# A minibinder against an N-acetyltransferase domain-containing protein

The target, an N-acetyltransferase domain-containing protein from Pseudomonadota, was represented by this sequence, possibly a single domain: MLAGMPSNTLFLQIRRATPADAEAILRVLGETYENTWKPQLAETARERFESAGRSGAYVAERLGDFHLACLADRVIGLVDWRGDFIESLHVSPLWQRSGAGSALLRFAESCIAAAGHACVRLETDTFNHQARTFYGKHGYAEIDFYPDEEWHSGFTTVLLSKTL

The starting design was a 67-residue minibinder: SDDFLLIQDEDGVWYLLKDDEMVQLSPYDPDTGKPVKWKFVSAKELPDGTIIVNFKDEDDNPVEVEL

Predicted structure:
């Protein structure tokens, strides 16, 4: 949608999150869970994940580490990383073809490189073909596969890496 | 014409994203190490694929970047 904007139109702003953004971050995380991960889970796994309140706890822990992609005042995407590892990269479904994901990824890579790291690492699920295609296009290699230890979801996790 | 995306970060640095390549448009001042403060005016892609981005500097002088 934003790609190919005509002259004098809006631009994407990437900025650090503040406490006022917590609700918007939770919205983006919820939208991407609903769109991508939730349909893959059995009902009992859905109940377990949703009752654990993991998105709320995650945001409370990581708030100061999020960077947000904004259109005017609307948050449409987010990224956070720790060291050389991208913990989250999500774009609201309505905006996923806008280039915002690429912008957030390249921004995070630039910051990770500036911090002196030699590579960027991240994980996704093997069923998430959209994410795997996206990262492959951006030069990431799939270097390992293992069970999802963090969520015990029954899914296989793929570890991806890109040399900077 | 192909799509492109204009991006500004929190420090005020401007970038252009096209074909999954991100290019910095506004420089850092080499003497201070701080980013220059440009204001966005307009952008367009010419028929030959050249992208023209127009800014104003801190003194309202025009600055044009061609890609």
């Amino acid at each position: 949608m934003l790609a190919g904007m005509p002259s004098n139109t809006l631009f994407l702003q990437i900025r650090r999150a503040t406490p006022a953004d917590a609700e918007a971050i939770l919205r983006v995380l919820g939208e991407t869970y609903e769109n991508t991960w939730k349909p893959q889970l059995a009902e009992t796994a859905r109940e377990r994940f949703e009752s654990a309140g993991r998105s709320g706890a995650y945001v409370a822990e990581r708030l100061g580490d999020f960077h947000l992609a904004c259109l005017a005042d609307r948050v449409i995407g987010l990224v956070d990383w720790r060291g050389d590892f991208i913990e989250s990269l999500h774009v609201s479904p309505l905006w996923q073809r806008s280039g915002a994901g690429s912008a957030l990824l390249r921004f995070a890579e630039s910051c990770i490189a500036a911090a002196g790291h030699a590579c960027v690492r991240l994980e996704t699920d093997t069923f998430n073909h959209q994410a795997r295609t996206f990262y492959g296009k951006h030069g990431y290699a799939e270097i390992d596969f293992y069970p999802d230890e963090e969520w015990h979801s029954g899914f296989t996790t793929v570890l991806l890496s890109k040399t900077l | 014409s192909d799509d492109f995306l204009l991006i500004q970060d929190e420090d005020g640095v401007w970038y252009l994203l096209k074909d999954d390549e991100m290019v910095q448009l506004s420089p850092y001042d080499p003497d201070t190490g701080k980013p220059v403060k440009w204001k966005f005016v307009s952008a367009k892609e010419l028929p030959d694929g050249t992208i023209i981005v127009n800014f104003k500097d801190e003194d309202d002088n025009p600055v044009e970047v061609e890609l």

The site comprised a target strand, running through Phe11, Leu12 and Ile14, and a neighbouring helix bearing Ser102, Ala103 and Arg106. The binder's first strand paired with the target strand through backbone hydrogen bonds. Binder Leu17 and Met22 lay against the helix, and binder Asp20 formed a salt bridge with target Lys137.

All structures and outcomes described here are computed predictions that have not been verified by measurement. Each variant was built on, and compared with, the best design up to that point, termed the baseline.

## The binder's sheet and adjoining loops

Phenylalanine in place of Trp14, in the binder's second strand, had essentially no effect on predicted binding. Either ring rested against target Phe11, which suggests that the smaller aromatic was sufficient. New contacts elsewhere, including a hydrogen bond from binder Gln8 to target Gln13, brought no net benefit, and the edit was not kept.

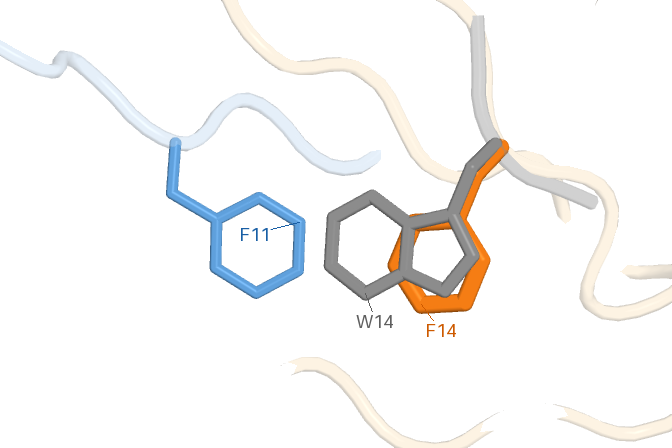
Phenylalanine in place of Trp14 beside target Phe11, with the old side chain in gray, the new one in orange and the target in blue. The close-ups each come from a single predicted structure, whose polar contacts are dashed; only those that persist from model to model count as bonds in the text.

In comparison to the baseline, the binder carrying isoleucine in place of Val41, in the fourth strand, showed little change in computed affinity. Valine had only grazed target Asn8, and isoleucine made no lasting contact, as might be expected of a peripheral position. Valine was retained.

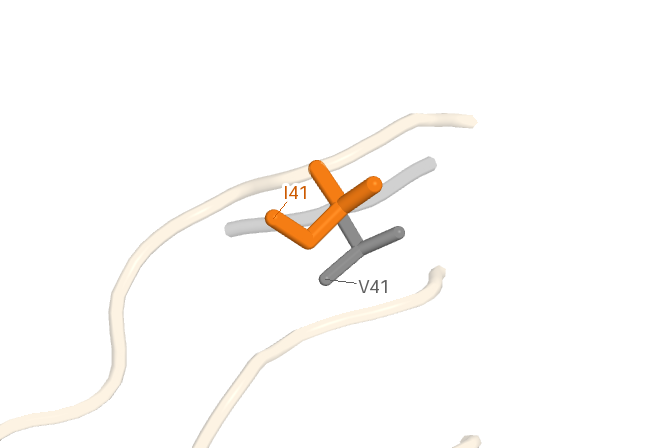
Isoleucine in place of Val41, with no target residue near enough to be drawn.

Leucine in place of Phe4 and tryptophan in place of Asp9, both in the first strand, together with asparagine in place of Gln24 in the third, were predicted to be detrimental to binding. Binder Phe4 had lightly touched target Gly4 and Met5, and Asp9 had brushed target Ile14 and Phe107. The variant could not be placed reliably on the target, and the loss could not be assigned to any one edit. It was set aside.

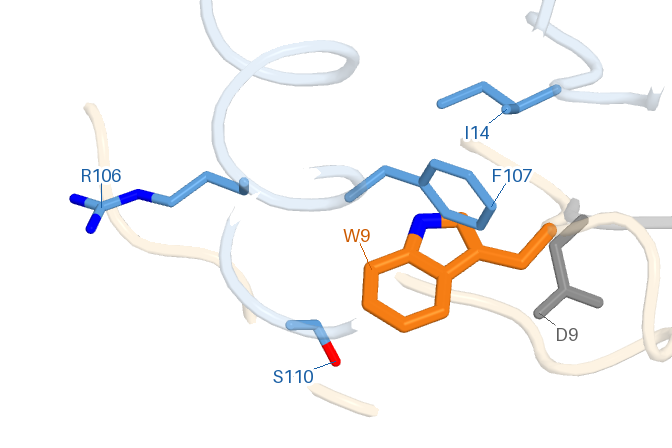
Tryptophan in place of Asp9, with target Ile14, Arg106, Phe107 and Ser110.

For the variant with only asparagine in place of Gln24, predicted affinity rose. Neither amide made a persistent contact with the target, so the position's own contacts did not explain the gain. Binder Phe40 did settle against target Phe11, perhaps through an adjustment of the sheet. This variant became the baseline.

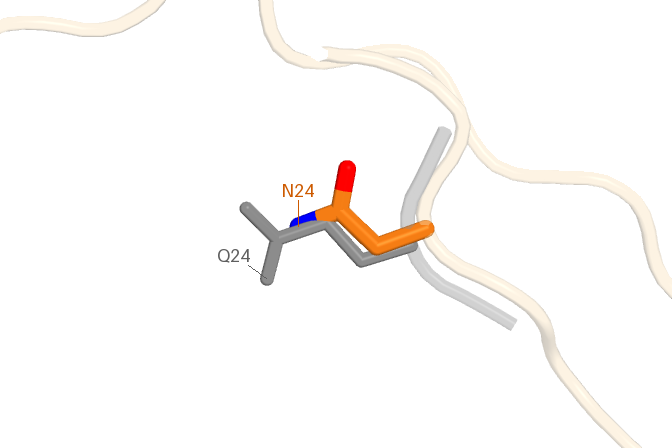
Asparagine in place of Gln24, with no target residue within drawing range.

Leucine in place of Trp14 was evaluated next, and this binder was predicted to bind far more weakly than the baseline. Where tryptophan had lain against target Phe11, leucine scarcely reached it, and binder Asp20 lost its hydrogen bond to target Ser102. Since phenylalanine had been tolerated, the position appeared to need a flat aromatic face, which a branched aliphatic group cannot supply. Tryptophan stayed.

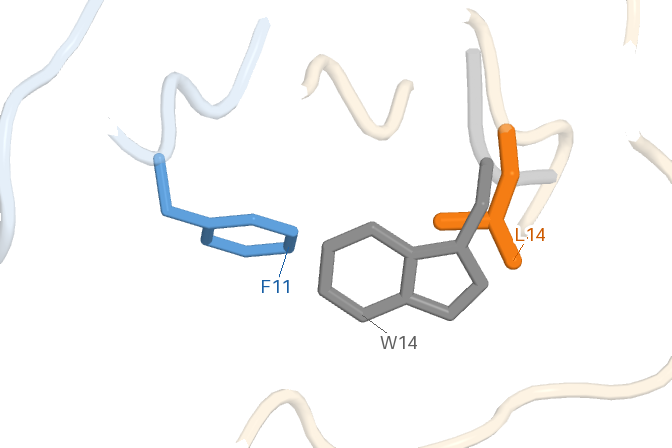
Leucine in place of Trp14, next to target Phe11.

With leucine in place of Asp3, histidine in place of Glu10 and glutamine in place of Met22, modelled binding was greatly reduced, and the binder sat differently on the target. In the N-terminal loop, Leu3 met target Leu10 and Gly99, whereas aspartate had engaged target Met1. His10, in the loop after the first strand, lost the glutamate's hydrogen bonds to the backbone of target Ile14 and Arg16. Gln22, in the third strand, gave up the contact with target Arg106. The new hydrophobic contact apparently did not offset these losses, and the edits were discarded.

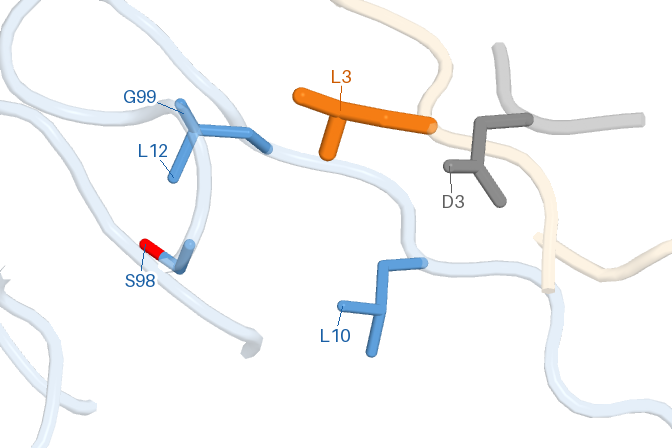
Leucine in place of Asp3, with the earlier binder superposed on the variant's pose, near target Leu10, Leu12, Ser98 and Gly99.

## Around the target's N-terminal strand

Tyrosine in place of Ala43, in the fourth strand, weakened predicted binding. Alanine had only skimmed target Pro6, while tyrosine pressed against both Pro6 and Thr9. Binder Gln8, however, lost its contact with target Phe11, so the added bulk may have disturbed the neighbouring fit. Alanine was retained.

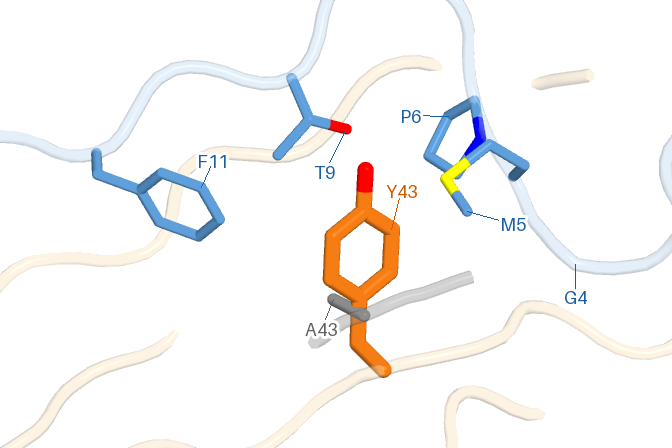
Tyrosine in place of Ala43, with target Pro6, Thr9 and Phe11 among the surrounding residues.

Relative to the baseline, the binder carrying histidine in place of Phe40, in the same strand, showed a large loss of computed affinity. Phenylalanine had packed against target Phe11, and with histidine no dependable binding arrangement emerged. The smaller, more polar imidazole was probably a poor partner for that hydrophobic ring. The edit was dropped.

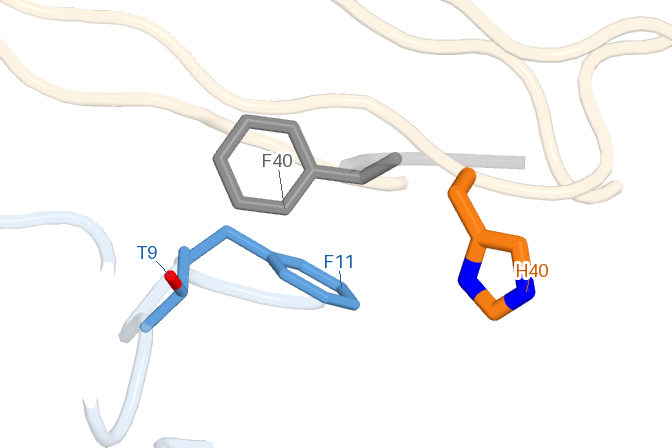
Histidine in place of Phe40, superposed on the earlier design's pose, with target Thr9 and Phe11.

Leucine in place of Phe4, this time alone, was predicted to be beneficial for binding. In the baseline, phenylalanine had made only a glancing contact with target Met1. Leucine lay against target Thr9, and its backbone hydrogen-bonded to those of target Asn8 and Leu10. Binder Asp3 also engaged target Asn8, and binder Leu5 reached target Leu10. The smaller side chain seemed to let strand pairing extend towards the binder's N-terminus, and the edit entered the baseline.

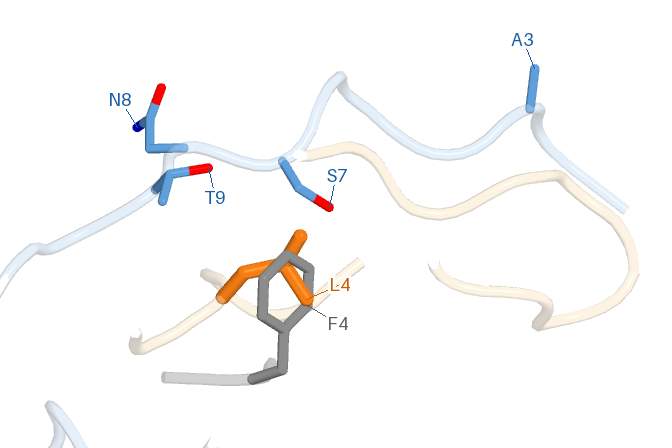
Leucine in place of Phe4, with target Ala3, Ser7, Asn8 and Thr9.

For the variant with asparagine in place of Asp3, valine in place of Leu5 and glutamate in place of Asp20, predicted affinity fell. Asn3 lost the hydrogen bond to the backbone of target Asn8, and the shorter Val5, in the first strand, no longer reached target Gly99. Glu20, in the loop after the second strand, kept the salt bridge to target Lys137 but not the hydrogen bond to Ser102. Any of these losses could have contributed, and the baseline was unchanged.

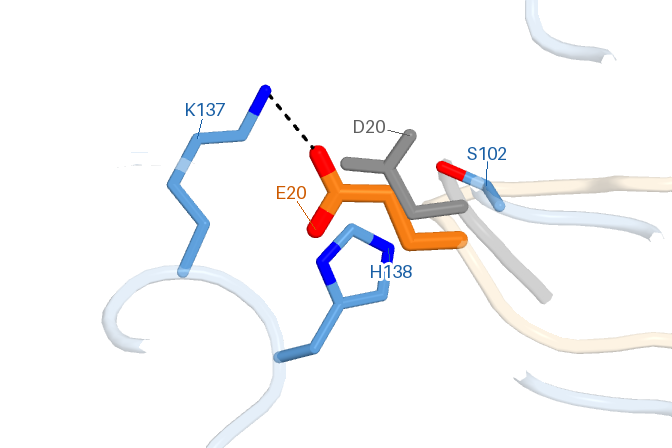
Glutamate in place of Asp20, with target Ser102, Lys137 and His138.

When glycine in place of Leu4 was evaluated, the binder was predicted to bind much more weakly. Leucine had paired with the target strand and covered its Thr9, whereas the variant had no well-defined position on the target. Glycine can form the same backbone hydrogen bonds, but it offers no side chain for packing, and its flexibility probably destabilised the strand. Leucine was kept.

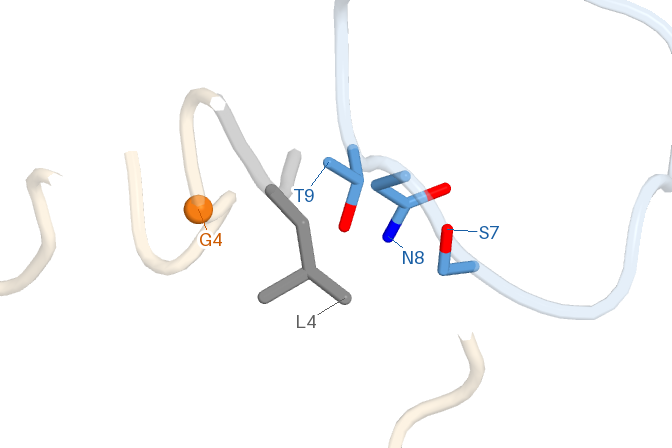
Glycine in place of Leu4, with target Ser7, Asn8 and Thr9.

## The target helix and the Ile14 to Arg16 segment

With methionine in place of Asp9, at the end of the first strand, modelled binding was sharply reduced. Aspartate had hardly touched target Ile14, while methionine packed against both Ile14 and Phe107. Binder Asp3 lost its hydrogen bond to target Asn8, but the contacts did not readily explain so large a decline. The edit was not adopted.

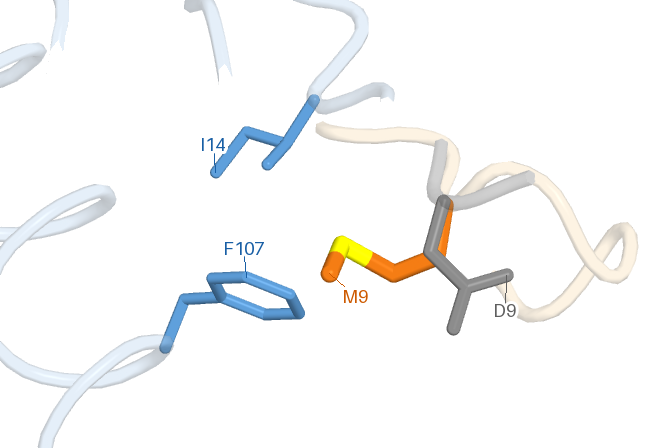
Methionine in place of Asp9, with target Ile14 and Phe107.

Glutamine in place of Glu10 had no appreciable effect on predicted binding. The amide preserved the contacts with target Arg15 and Arg16, including the hydrogen bond to the Arg16 backbone, and the main chain bonded to target Ile14. Length and hydrogen-bonding capacity thus seemed more important than negative charge, despite the nearby arginines. Glutamate remained.

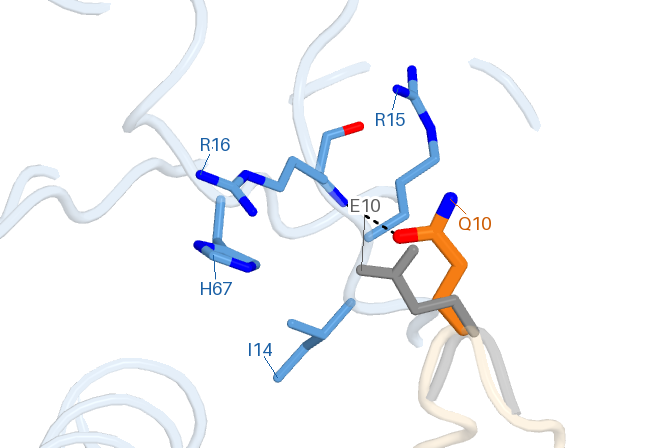
Glutamine in place of Glu10, with target Ile14, Arg15, Arg16 and His67.

Compared with the baseline, the binder carrying tryptophan in place of Asp9, phenylalanine in place of Trp14 and lysine in place of Pro27 showed a gain in computed affinity. Trp9 spread its broad ring over Phe107 and Ser110 of the target helix. Phe14 restored a contact with target Phe11 that Trp14 had ceased to hold, while loop position 27 remained clear of the target. Binder Gln8, Glu10 and Ala43 gained hydrogen bonds to target Gln13, His67 and Thr9, respectively, although binder Leu5, Leu6 and Leu17 lost some packing.

All three edits were carried forward, and none could be credited individually. Phe14 alone had earlier been neutral and Trp9 had appeared in a less favourable variant, so their value may have depended on the surrounding sequence.

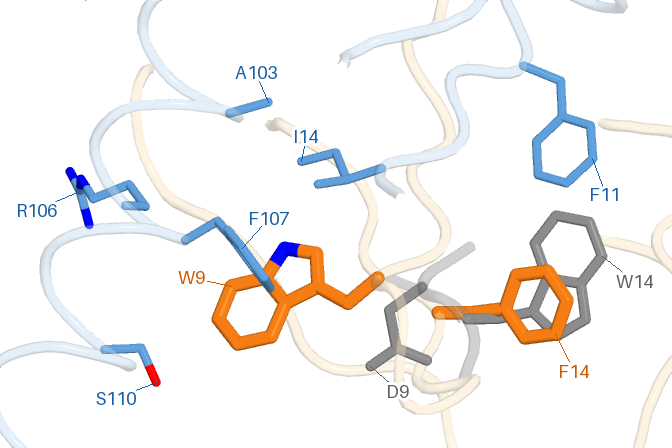
Tryptophan in place of Asp9 and phenylalanine in place of Trp14, with target residues including Phe11, Ile14, Phe107 and Ser110.

Phenylalanine in place of Leu5, with lysine in place of both Glu10 and Asp20, was predicted to be highly detrimental to binding. No reliable complex was obtained. In the baseline, Leu5 had fitted against target Leu10 and Gly99, Glu10 had lain by target Arg15, and Asp20 had paired with target Lys137. Repulsion between the new lysines and these basic residues was a plausible cause, though the larger ring may also have mattered. The variant was rejected.

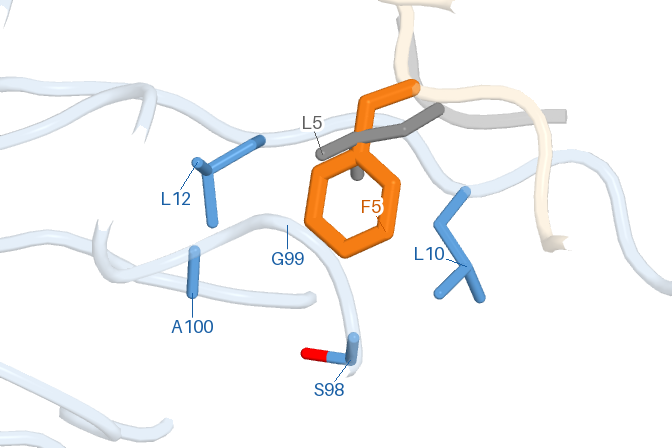
Phenylalanine in place of Leu5, with target Leu10, Leu12, Ser98, Gly99 and Ala100.

For the variant with histidine in place of Asp2, glutamate in place of Asp20 and arginine in place of Met22, expected affinity fell steeply. His2, in the N-terminal loop, lost a backbone hydrogen bond to target Ser7. Glu20 kept neither the salt bridge to target Lys137 nor the backbone hydrogen bond to Arg106. Arg22 still touched target Arg106, but brought a like charge to a spot where methionine had been neutral, which may have helped displace the adjacent loop. None of the edits was kept.

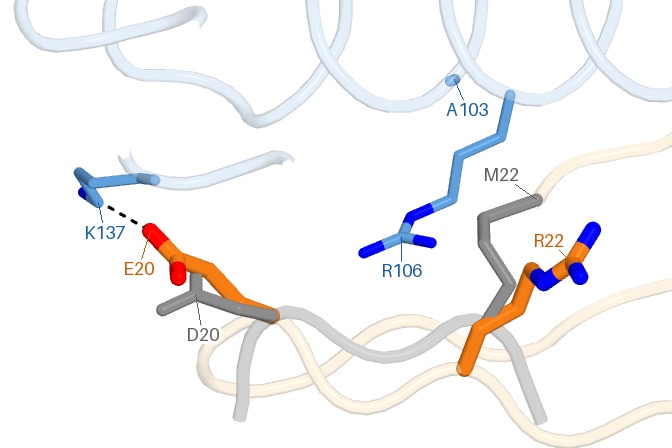
Glutamate in place of Asp20 and arginine in place of Met22, with target Ala103, Arg106 and Lys137.

## Side chains flanking the paired strands

Glutamate in place of Asp3, phenylalanine in place of Leu5 and tyrosine in place of Trp9 were evaluated together, and this binder was predicted to bind far more weakly. Glu3 shifted from target Asn8 to Leu10, and Phe5 added a contact with target Ser98. Tyr9 retained target Phe107, exchanged Ser110 for Ile14 and hydrogen-bonded to the backbone of target Ala103. Meanwhile, binder Ile7 left target Ile14, and binder Glu10 and Asp20 lost hydrogen bonds to target His67 and Arg106. The new contacts seemed to come at the expense of established ones, and the baseline stood.

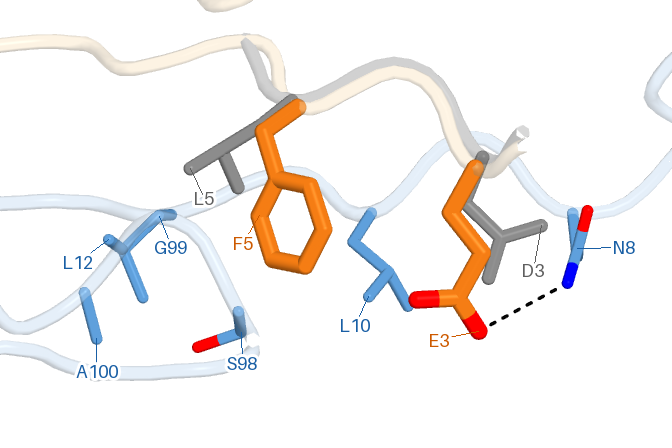
Phenylalanine in place of Leu5 and glutamate in place of Asp3, with target residues including Asn8, Leu10, Ser98 and Gly99.

With tryptophan in place of Phe40, modelled binding was maintained. Both rings covered target Thr9 and Phe11. Taken with the histidine variant, this suggested that a largely nonpolar aromatic suited the position and that extra size added little. Phenylalanine was retained.

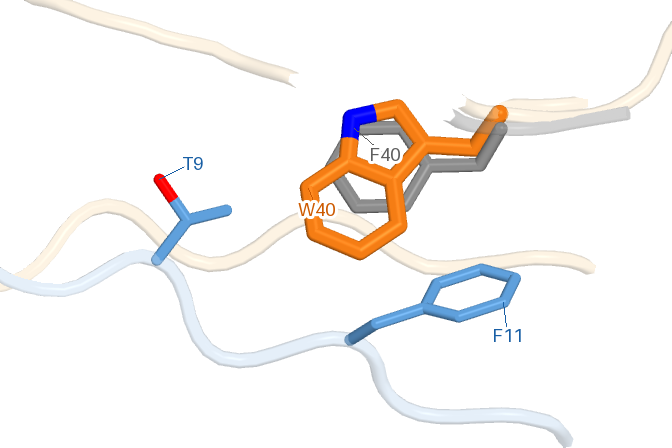
Tryptophan in place of Phe40, with target Thr9 and Phe11.

Leucine in place of Glu10 weakened predicted binding. The backbone hydrogen bond to target Ile14 and the contact with Phe107 survived, but the packing against target Arg15 and the hydrogen bonds to Arg16 and His67 were lost. Because glutamine had been tolerated, the missing polar tip was a likelier cause than the missing charge. The edit was not kept.

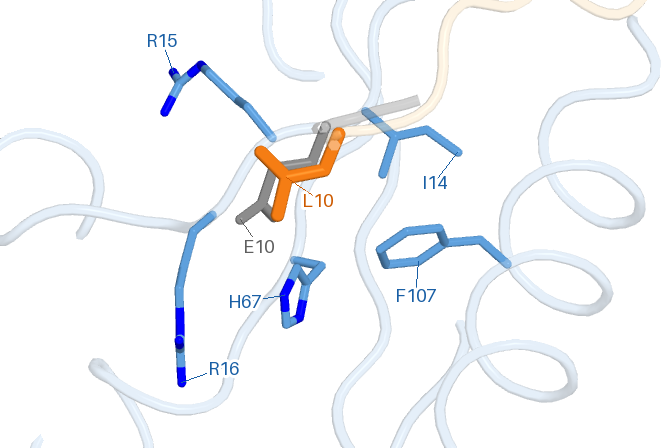
Leucine in place of Glu10, with target Ile14, Arg15, Arg16, His67 and Phe107.

## The interface as a whole

The best design carried Leu4, Trp9, Phe14, Asn24 and Lys27. Its interface was modelled with confidence, and its predicted binding was far better than that of the starting design.

Its sequence was: SDDLLLIQWEDGVFYLLKDDEMVNLSKYDPDTGKPVKWKFVSAKELPDGTIIVNFKDEDDNPVEVEL

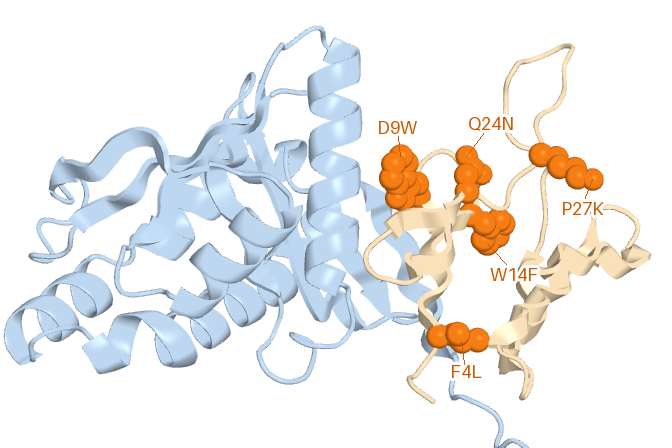
The whole final complex, with the target in pale blue, the binder in pale orange and the side chains that differ from the start as orange spheres.

The predictions favoured a binder whose residues 4 to 10 paired with the target backbone from Asn8 to Ile14, with leucine at position 4 preferred to phenylalanine or glycine. They also favoured phenylalanine or tryptophan at binder positions 14 and 40, around target Phe11, and a long polar side chain, glutamate or glutamine, at position 10. Towards the target helix, the best design presented aliphatic Leu5, Ile7 and Leu17, with Trp9 on target Phe107, uncharged Met22 beside target Arg106 and acidic Asp20 opposite target Lys137. These last preferences were less certain, because none was tested in isolation.

The predictions disfavoured leucine at binder positions 10 and 14, histidine at 40, methionine at 9 and tyrosine instead of the small Ala43. In combined edits, they also disfavoured replacing Leu5 or placing positive charge near the target's basic residues. Additional contacts at an edited position were not sufficient to improve predicted binding, and several variants that gained them lost interactions elsewhere along the interface.